The target is tyrosine--tRNA ligase from Mesangiospermae.

Target sequence: MLPGLQQGQEKMSKSDPSSSIFMEDKKDEVIRKIQEAYCPLKIVQGNPCLEYIKFIIFPWSNDFKVERSAANGGDKTYTSHEELIADYAEEKLHPADLKPALSKALNKILQVIAFSCLF

Starting binder: NDIDDLSAEELLELAIALLKILKNSNSKGEKRRAKKEFKRIKKALRRLAKQSDDPEVQLAFDLFMFLFEALFN

Backbone model:
Amino acid sequence: MLPGLQQGQEKMSKSDPSSSIFMEDKKDEVIRKIQEAYCPLKIVQGNPCLEYIKFIIFPWSNDFKVERSAANGGDKTYTSHEELIADYAEEKLHPADLKPALSKALNKILQVIAFSCLF
Amino acid sequence: NDIDDLSAEELLELAIALLKILKNSNSKGEKRRAKKEFKRIKKALRRLAKQSDDPEVQLAFDLFMFLFEALFN
Repeated sequence: MLPGLQQGQEKMSKSDPSSSIFMEDKKDEVIRKIQEAYCPLKIVQGNPCLEYIKFIIFPWSNDFKVERSAANGGDKTYTSHEELIADYAEEKLHPADLKPALSKALNKILQVIAFSCLF
Repeated sequence: NDIDDLSAEELLELAIALLKILKNSNSKGEKRRAKKEFKRIKKALRRLAKQSDDPEVQLAFDLFMFLFEALFN
């Protein structure tokens, strides 16, 4: 839960339930956008999901964390774009595991920005 | 030199740097200046995206709008 996260409030409105519903809707929008995003198997060039990771995630966090079942290769933290695209081009990282990891990373950034902008 | 002379990639890198300033700042003046610069980046990227068929420019604008909406919505 993000205490104090409310838009346009001037006083004691930090526990507004509508603010919590707003943040859940924004996070769901990110998940939907990424689920619908063009992310072809093995193809790196022109792949917007890989571009989000290159230009937003790596510059923000210095890494990209993928959580997946052991059957799908297990958890892995990428620390460079080169490492990421090599695995993706070789089918060692599939869109089905990349997209949830990307959505999670983007939503963490959104949460930090929303908190910082309020105060 | 000027924000209008930057490439789409350079503009996106600048946007990330401004967000890091906003993340770390307790100064209302610093936050105000960063938000003003962020709006200038929006304008510059929108101009580039209208003037170019380059998919990388279009994608940079889309990535920037994700960040912009997070800051101003």

Every structure here is predicted, and every binding outcome is computed from those structures rather than measured.

## Round 1: L19V

Which direction does predicted binding move with L19V? Downward. In the binder's first helix, L19 rests against the target's W60 and I113, and with valine the binder cannot be placed reliably. The shorter side chain probably fails to reach this hydrophobic pair, and leucine stays.

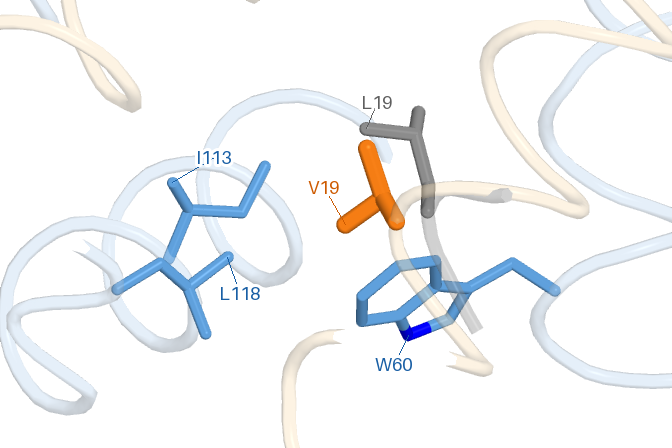
L19V near target W60, I113 and L118, with the old side chain gray, the new one orange and target residues blue. Dashes in these pictures mark polar contacts in a single prediction; only those that persist from model to model count as bonds in the text.

## Round 2: L71F

With L71F, is modelled binding tightened or loosened? Loosened, and by a lot. L71, in the binder's third helix, meets target I113 and C117, whereas the variant has no dependable docking position. Phenylalanine is also hydrophobic, so its rigid bulk is the likely problem. The substitution is dropped.

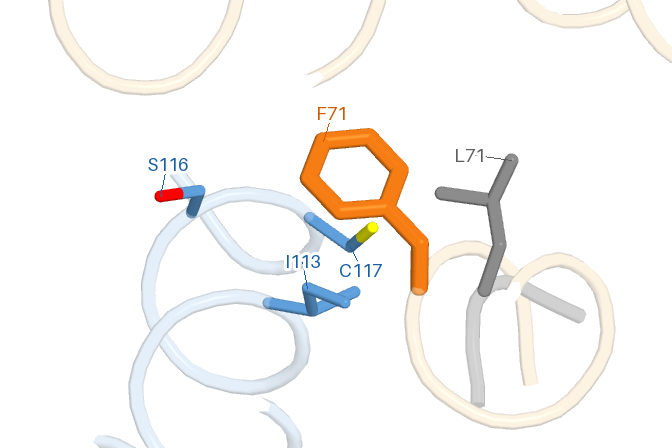
L71F laid onto the earlier pose, beside target I113, S116 and C117.

## Round 3: K20W

Is there any binding benefit from K20W? None; it is a predicted liability. Binder K20, in helix 1, lies against target W60 and hydrogen-bonds to the backbone of P59. The variant's placement is uncertain, perhaps because tryptophan cannot mimic a flexible chain with a hydrogen-bonding tip. Lysine stays.

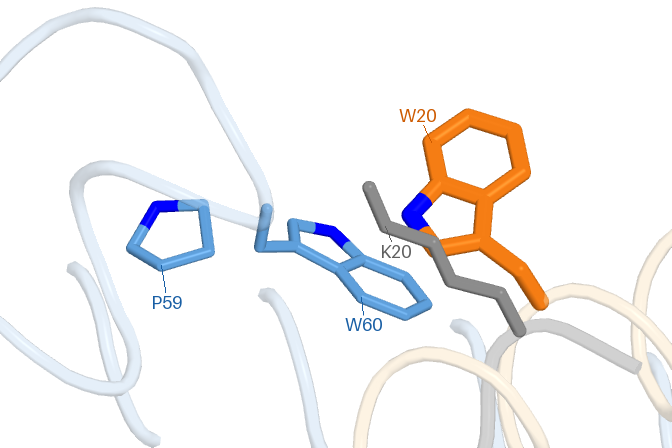
K20W beside target P59 and W60.

## Round 4: N73I

Which way does computed binding move with N73I? Nowhere; it stays flat. The binder's terminal N73 only grazes target F22 and K26, while isoleucine settles against target M12 and F22. Hydrophobic contact at a chain end seems to count for little here, and the substitution is not kept.

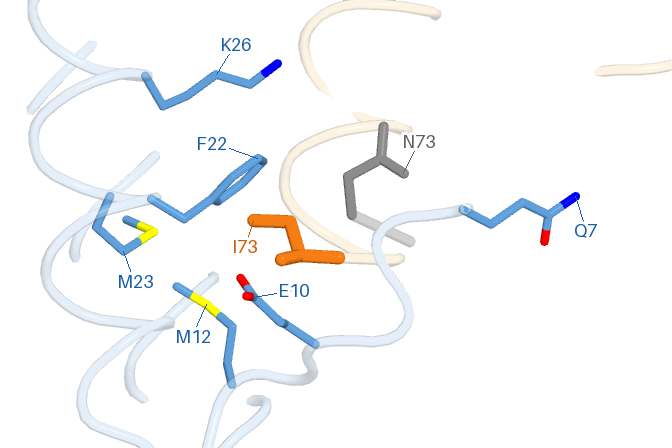
N73I with target M12, F22 and K26 among its neighbours.

## Round 5: F66W

Does F66W tighten or loosen binding? It loosens it, going by the prediction. From helix 3, binder F66 touches the hydrophobic target residues V30, L106 and L110. Tryptophan yields no trustworthy complex, possibly because its double ring is too large for this patch. Phenylalanine remains.

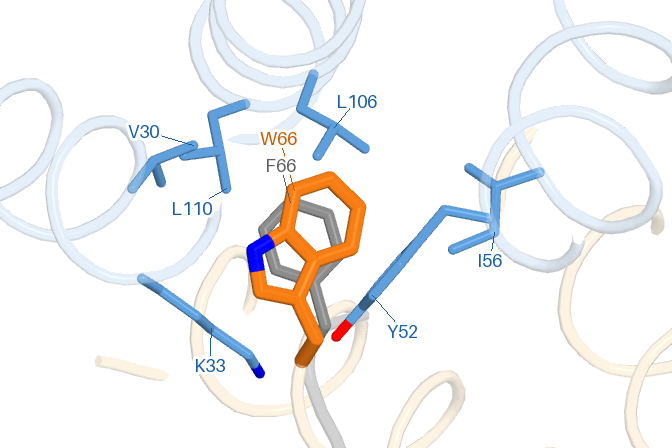
F66W laid onto the earlier pose, near target V30, L106 and L110.

## Round 6: I16Y

Does binding gain anything from I16Y? No, it is predicted to suffer. Binder I16, in helix 1, sits against target P59, and tyrosine leaves the binding arrangement unresolved. A long aromatic side chain with a polar tip may fit poorly beside that proline. Isoleucine stays.

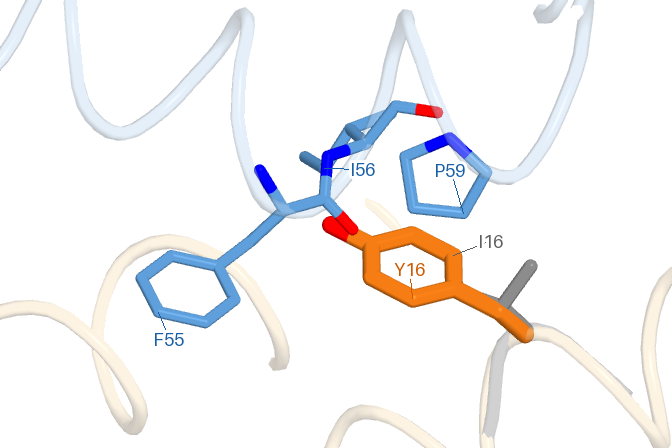
I16Y laid onto the earlier pose, near target F55, I56 and P59.

## Round 7: K31F

Where does K31F take predicted binding? Neither up nor down. Binder K31, in helix 2, hydrogen-bonds to the backbone of target S116; phenylalanine leans on C117 instead. The binder shifts, parting its L63 from target F55 and its L71 from C117. Gains and losses may cancel, and lysine is retained.

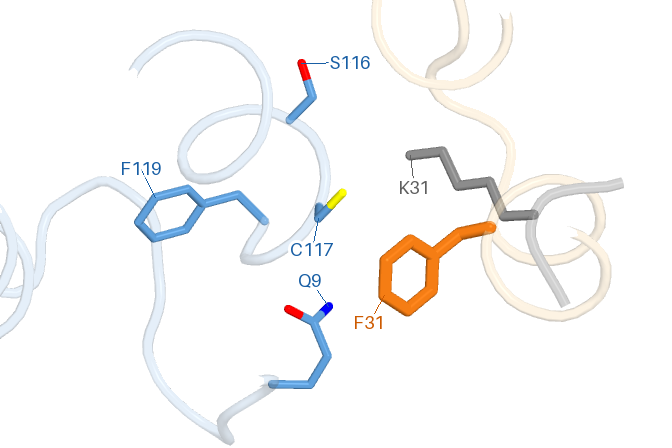
K31F near target S116, C117 and F119.

## Round 8: K20Y

With K20Y, is binding tightened or loosened? Loosened, by the look of the model. As with tryptophan, no convincing placement emerges. Both aromatic results suggest that lysine's reach across target W60 to the P59 backbone is hard to replace with a ring. K20 is kept.

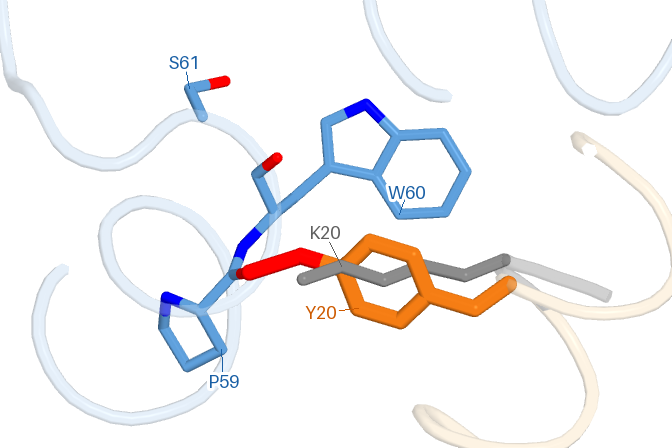
K20Y beside target P59, W60 and S61.

## Round 9: A70K

Any binding benefit from A70K? No predicted benefit, and no harm. In helix 3, alanine's contact with target L110 gives way to a lysine hydrogen bond to the A114 backbone. The binder repositions: its L12 moves from target F55 to Y52, and its E13 meets F55. However, binder E9 nears the similarly negative target E51, binder L59 leaves E51, and binder K31 loses its bond to S116. This looks like an even trade, and alanine stays.

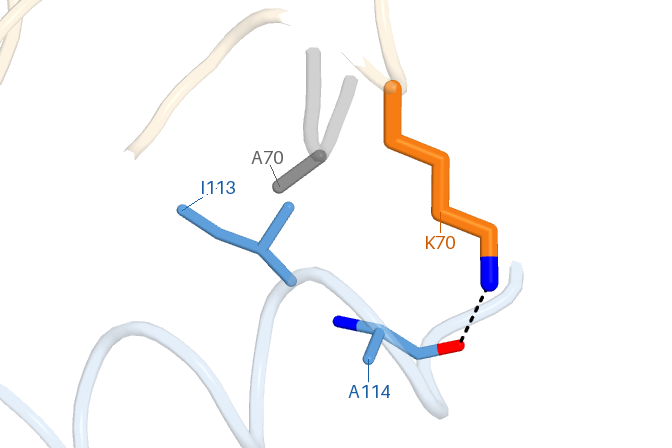
A70K near target I113 and A114, with the old binder laid onto the new pose.

## Round 10: E69R

Which direction does modelled binding move with E69R? It holds level. Glutamate and arginine alike merely brush target K26 from helix 3. The position is probably too peripheral for a charge reversal to matter, and the substitution is set aside.

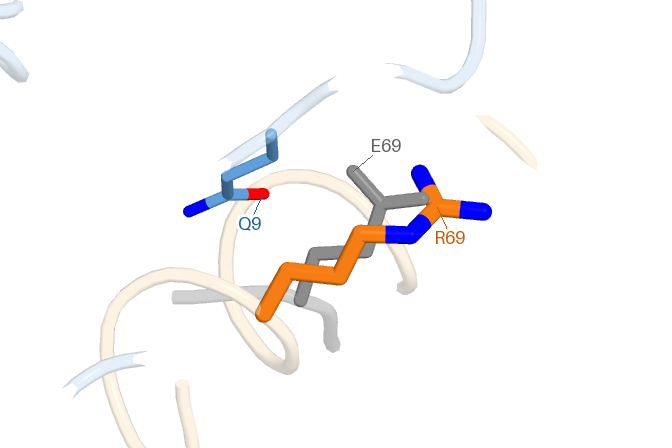
E69R with target Q9.

## Round 11: N73Y

Is predicted binding tighter or looser with N73Y? Seemingly neither. The terminal asparagine skims target F22 and K26, and tyrosine finds no lasting partner. The binder shifts, losing its K31 bond to target S116 and its A70 contact with L110, at no evident cost. Asparagine remains.

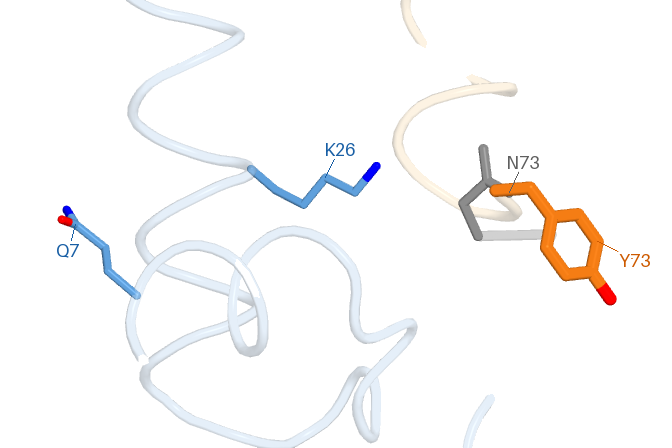
N73Y near target Q7 and K26.

## Round 12: K35H

Does K35H bring any binding benefit? Neither benefit nor harm is predicted. Binder K35, in helix 2, hardly reaches target C117, and histidine makes no consistent contact. As the binder moves, its K20 bonds to the target's W60 backbone and its F68 meets I113, while its K31 releases S116 and its F66 and A70 leave L110. These changes may offset one another, and the starting sequence is still the best design so far.

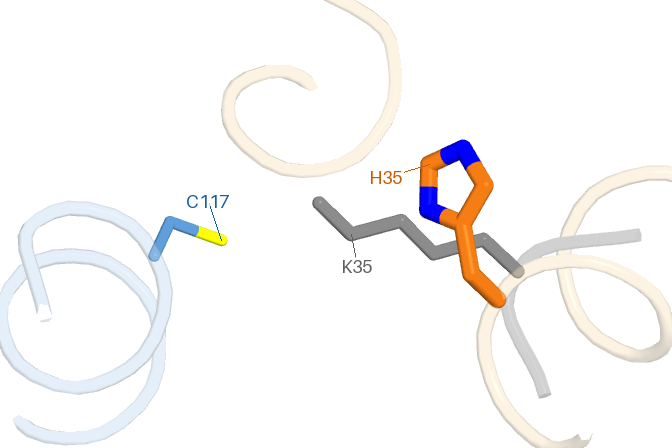
K35H beside target C117.

## Round 13: K23V

Which way does predicted binding move with K23V? Sharply upward. Binder K23, in helix 1, lies against target W60 and V112; valine keeps both and adds I113 and S116. A compact, uncharged side chain plausibly suits this largely hydrophobic surface better than lysine, whose charge is costly to bury. The gain comes even though binder K31, A70 and L71 lose their contacts with target S116, L110 and C117, respectively. This becomes the best design so far.

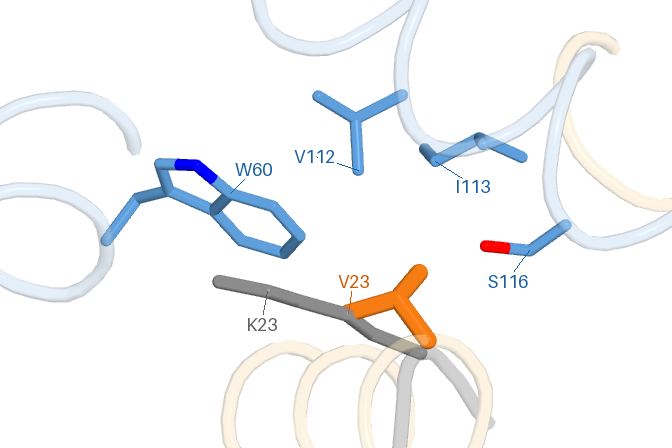
K23V among target W60, V112, I113 and S116.

## Round 14: L22F

With L22F, is binding tightened or loosened? Tightened, according to the prediction. In helix 1, binder L22 scarcely meets target S116. Phenylalanine rests on both S116 and C117, and its backbone hydrogen-bonds to S116. Binder K31 also regains its bond to that serine's backbone and adds one to its side chain. The broader ring may help seat this edge of the interface. L22F is carried forward with K23V.

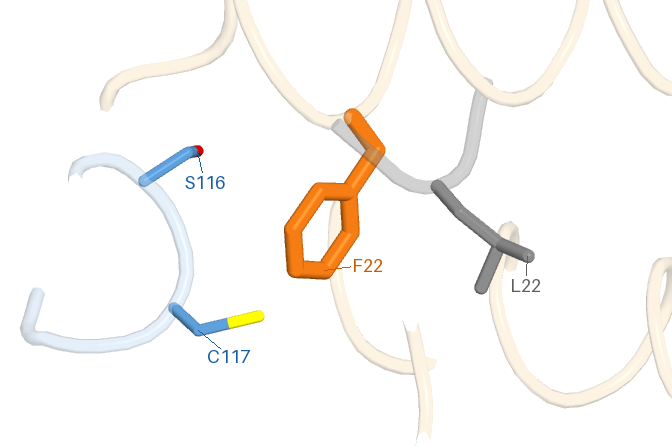
L22F beside target S116 and C117.

## Round 15: L63M

Any binding benefit from L63M? Yes, a predicted benefit. Binder L63, in helix 3, contacts target Y52, F55 and I56, and methionine holds these while reaching E51. Its longer, unbranched chain probably moulds more easily to this surface. L63M joins the best design so far.

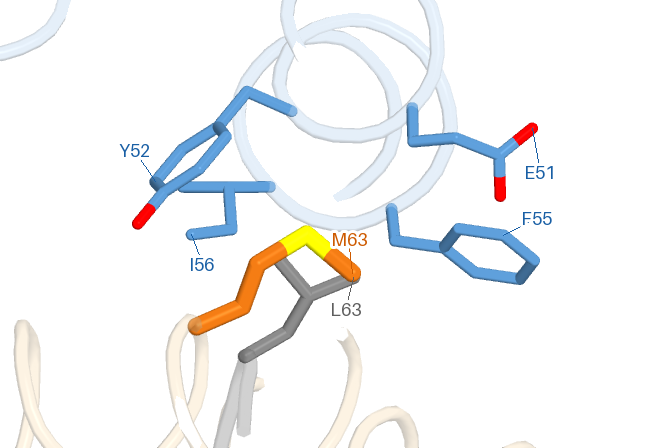
L63M among target E51, Y52, F55 and I56.

## Round 16: F66L

Where does computed binding go with F66L? It stays about where it is. Leucine touches target L106 and L110 from helix 3, just as phenylalanine does. Taken with F66W, this suggests that the patch needs no aromatic ring and has limited room. Phenylalanine is retained.

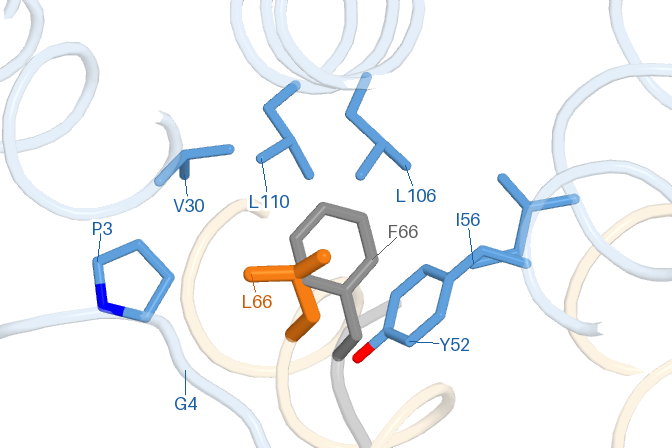
F66L near target V30, L106 and L110.

## Round 17: L71A

Does L71A tighten or loosen modelled binding? It loosens it. Binder L71 sits on target I113, whereas alanine only skims I113 and C117. The binder shifts, and although its A70 regains target L110, its F22 and K31 lose their hydrogen bonds to S116. Alanine seems too small where phenylalanine seems too bulky, so leucine stays.

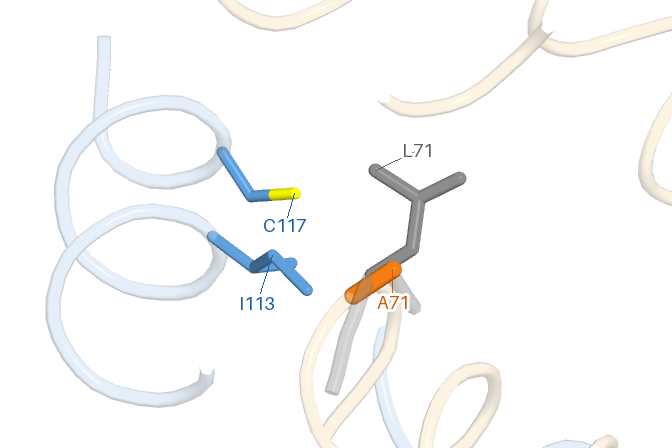
L71A beside target I113 and C117.

## Round 18: I16L

Is there a binding benefit from I16L? None is predicted, nor any harm. Binder I16 now touches target I56 and P59, and leucine keeps only P59. Given the tyrosine result, a medium aliphatic side chain may matter more than its exact branching. Isoleucine remains.

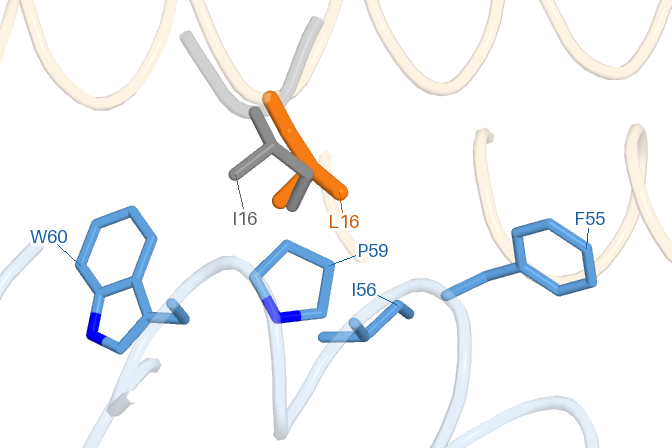
I16L near target F55, I56, P59 and W60.

## Round 19: N73Q

Which direction does predicted binding move with N73Q? It stays flat. The backbone of binder N73 now hydrogen-bonds to target K26, which glutamine only brushes. As with isoleucine and tyrosine, the chain end appears to contribute little. The substitution is not kept.

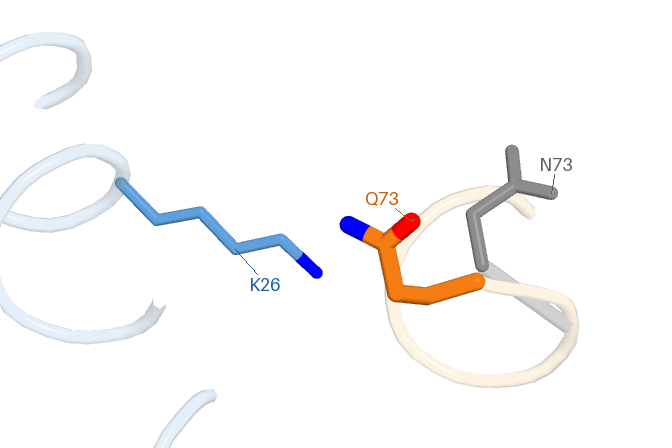
N73Q beside target K26.

## What the target wants

The overall best design is L22F+K23V+L63M, which has a confidently modelled interface and is predicted to bind far better than the start.

Its sequence: NDIDDLSAEELLELAIALLKIFVNSNSKGEKRRAKKEFKRIKKALRRLAKQSDDPEVQLAFDMFMFLFEALFN

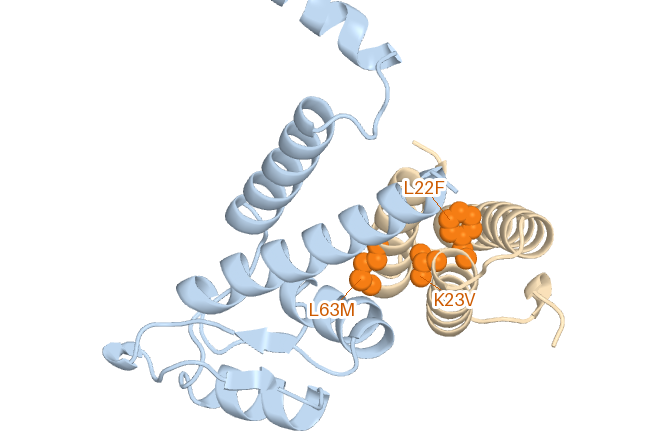
The whole final complex, with the target pale blue, the binder pale orange and the side chains that differ from the start as orange spheres.

The predictions favor a mostly hydrophobic face built from binder helices 1 and 3. On helix 1, they prefer compact valine to lysine at 23 and leucine to valine at 19, both facing target W60 and I113. Phenylalanine at binder 22 covers target S116 and C117, and either isoleucine or leucine serves at 16 against P59. On helix 3, they favor flexible methionine at 63 against target Y52, F55 and I56, phenylalanine or leucine at 66 against L106 and L110, and leucine at 71 against I113.

Polar contacts border this face. Binder K20, which bonds to the target's P59 backbone, is worth keeping. Binder K31 bonds to target S116, though replacing it in the starting design makes little predicted difference. Binder E9, L12, L59 and L67 also touch the target, but their preferences are untested.

The predictions argue against the larger aromatics tried at binder positions 16, 20, 66 and 71, and against shrinking the leucines at 19 and 71. The substitutions tried at 35, 69, 70 and 73 bring no computed gain, even when they add a contact. What the predictions reward is a close match of size and shape to the target's hydrophobic surface.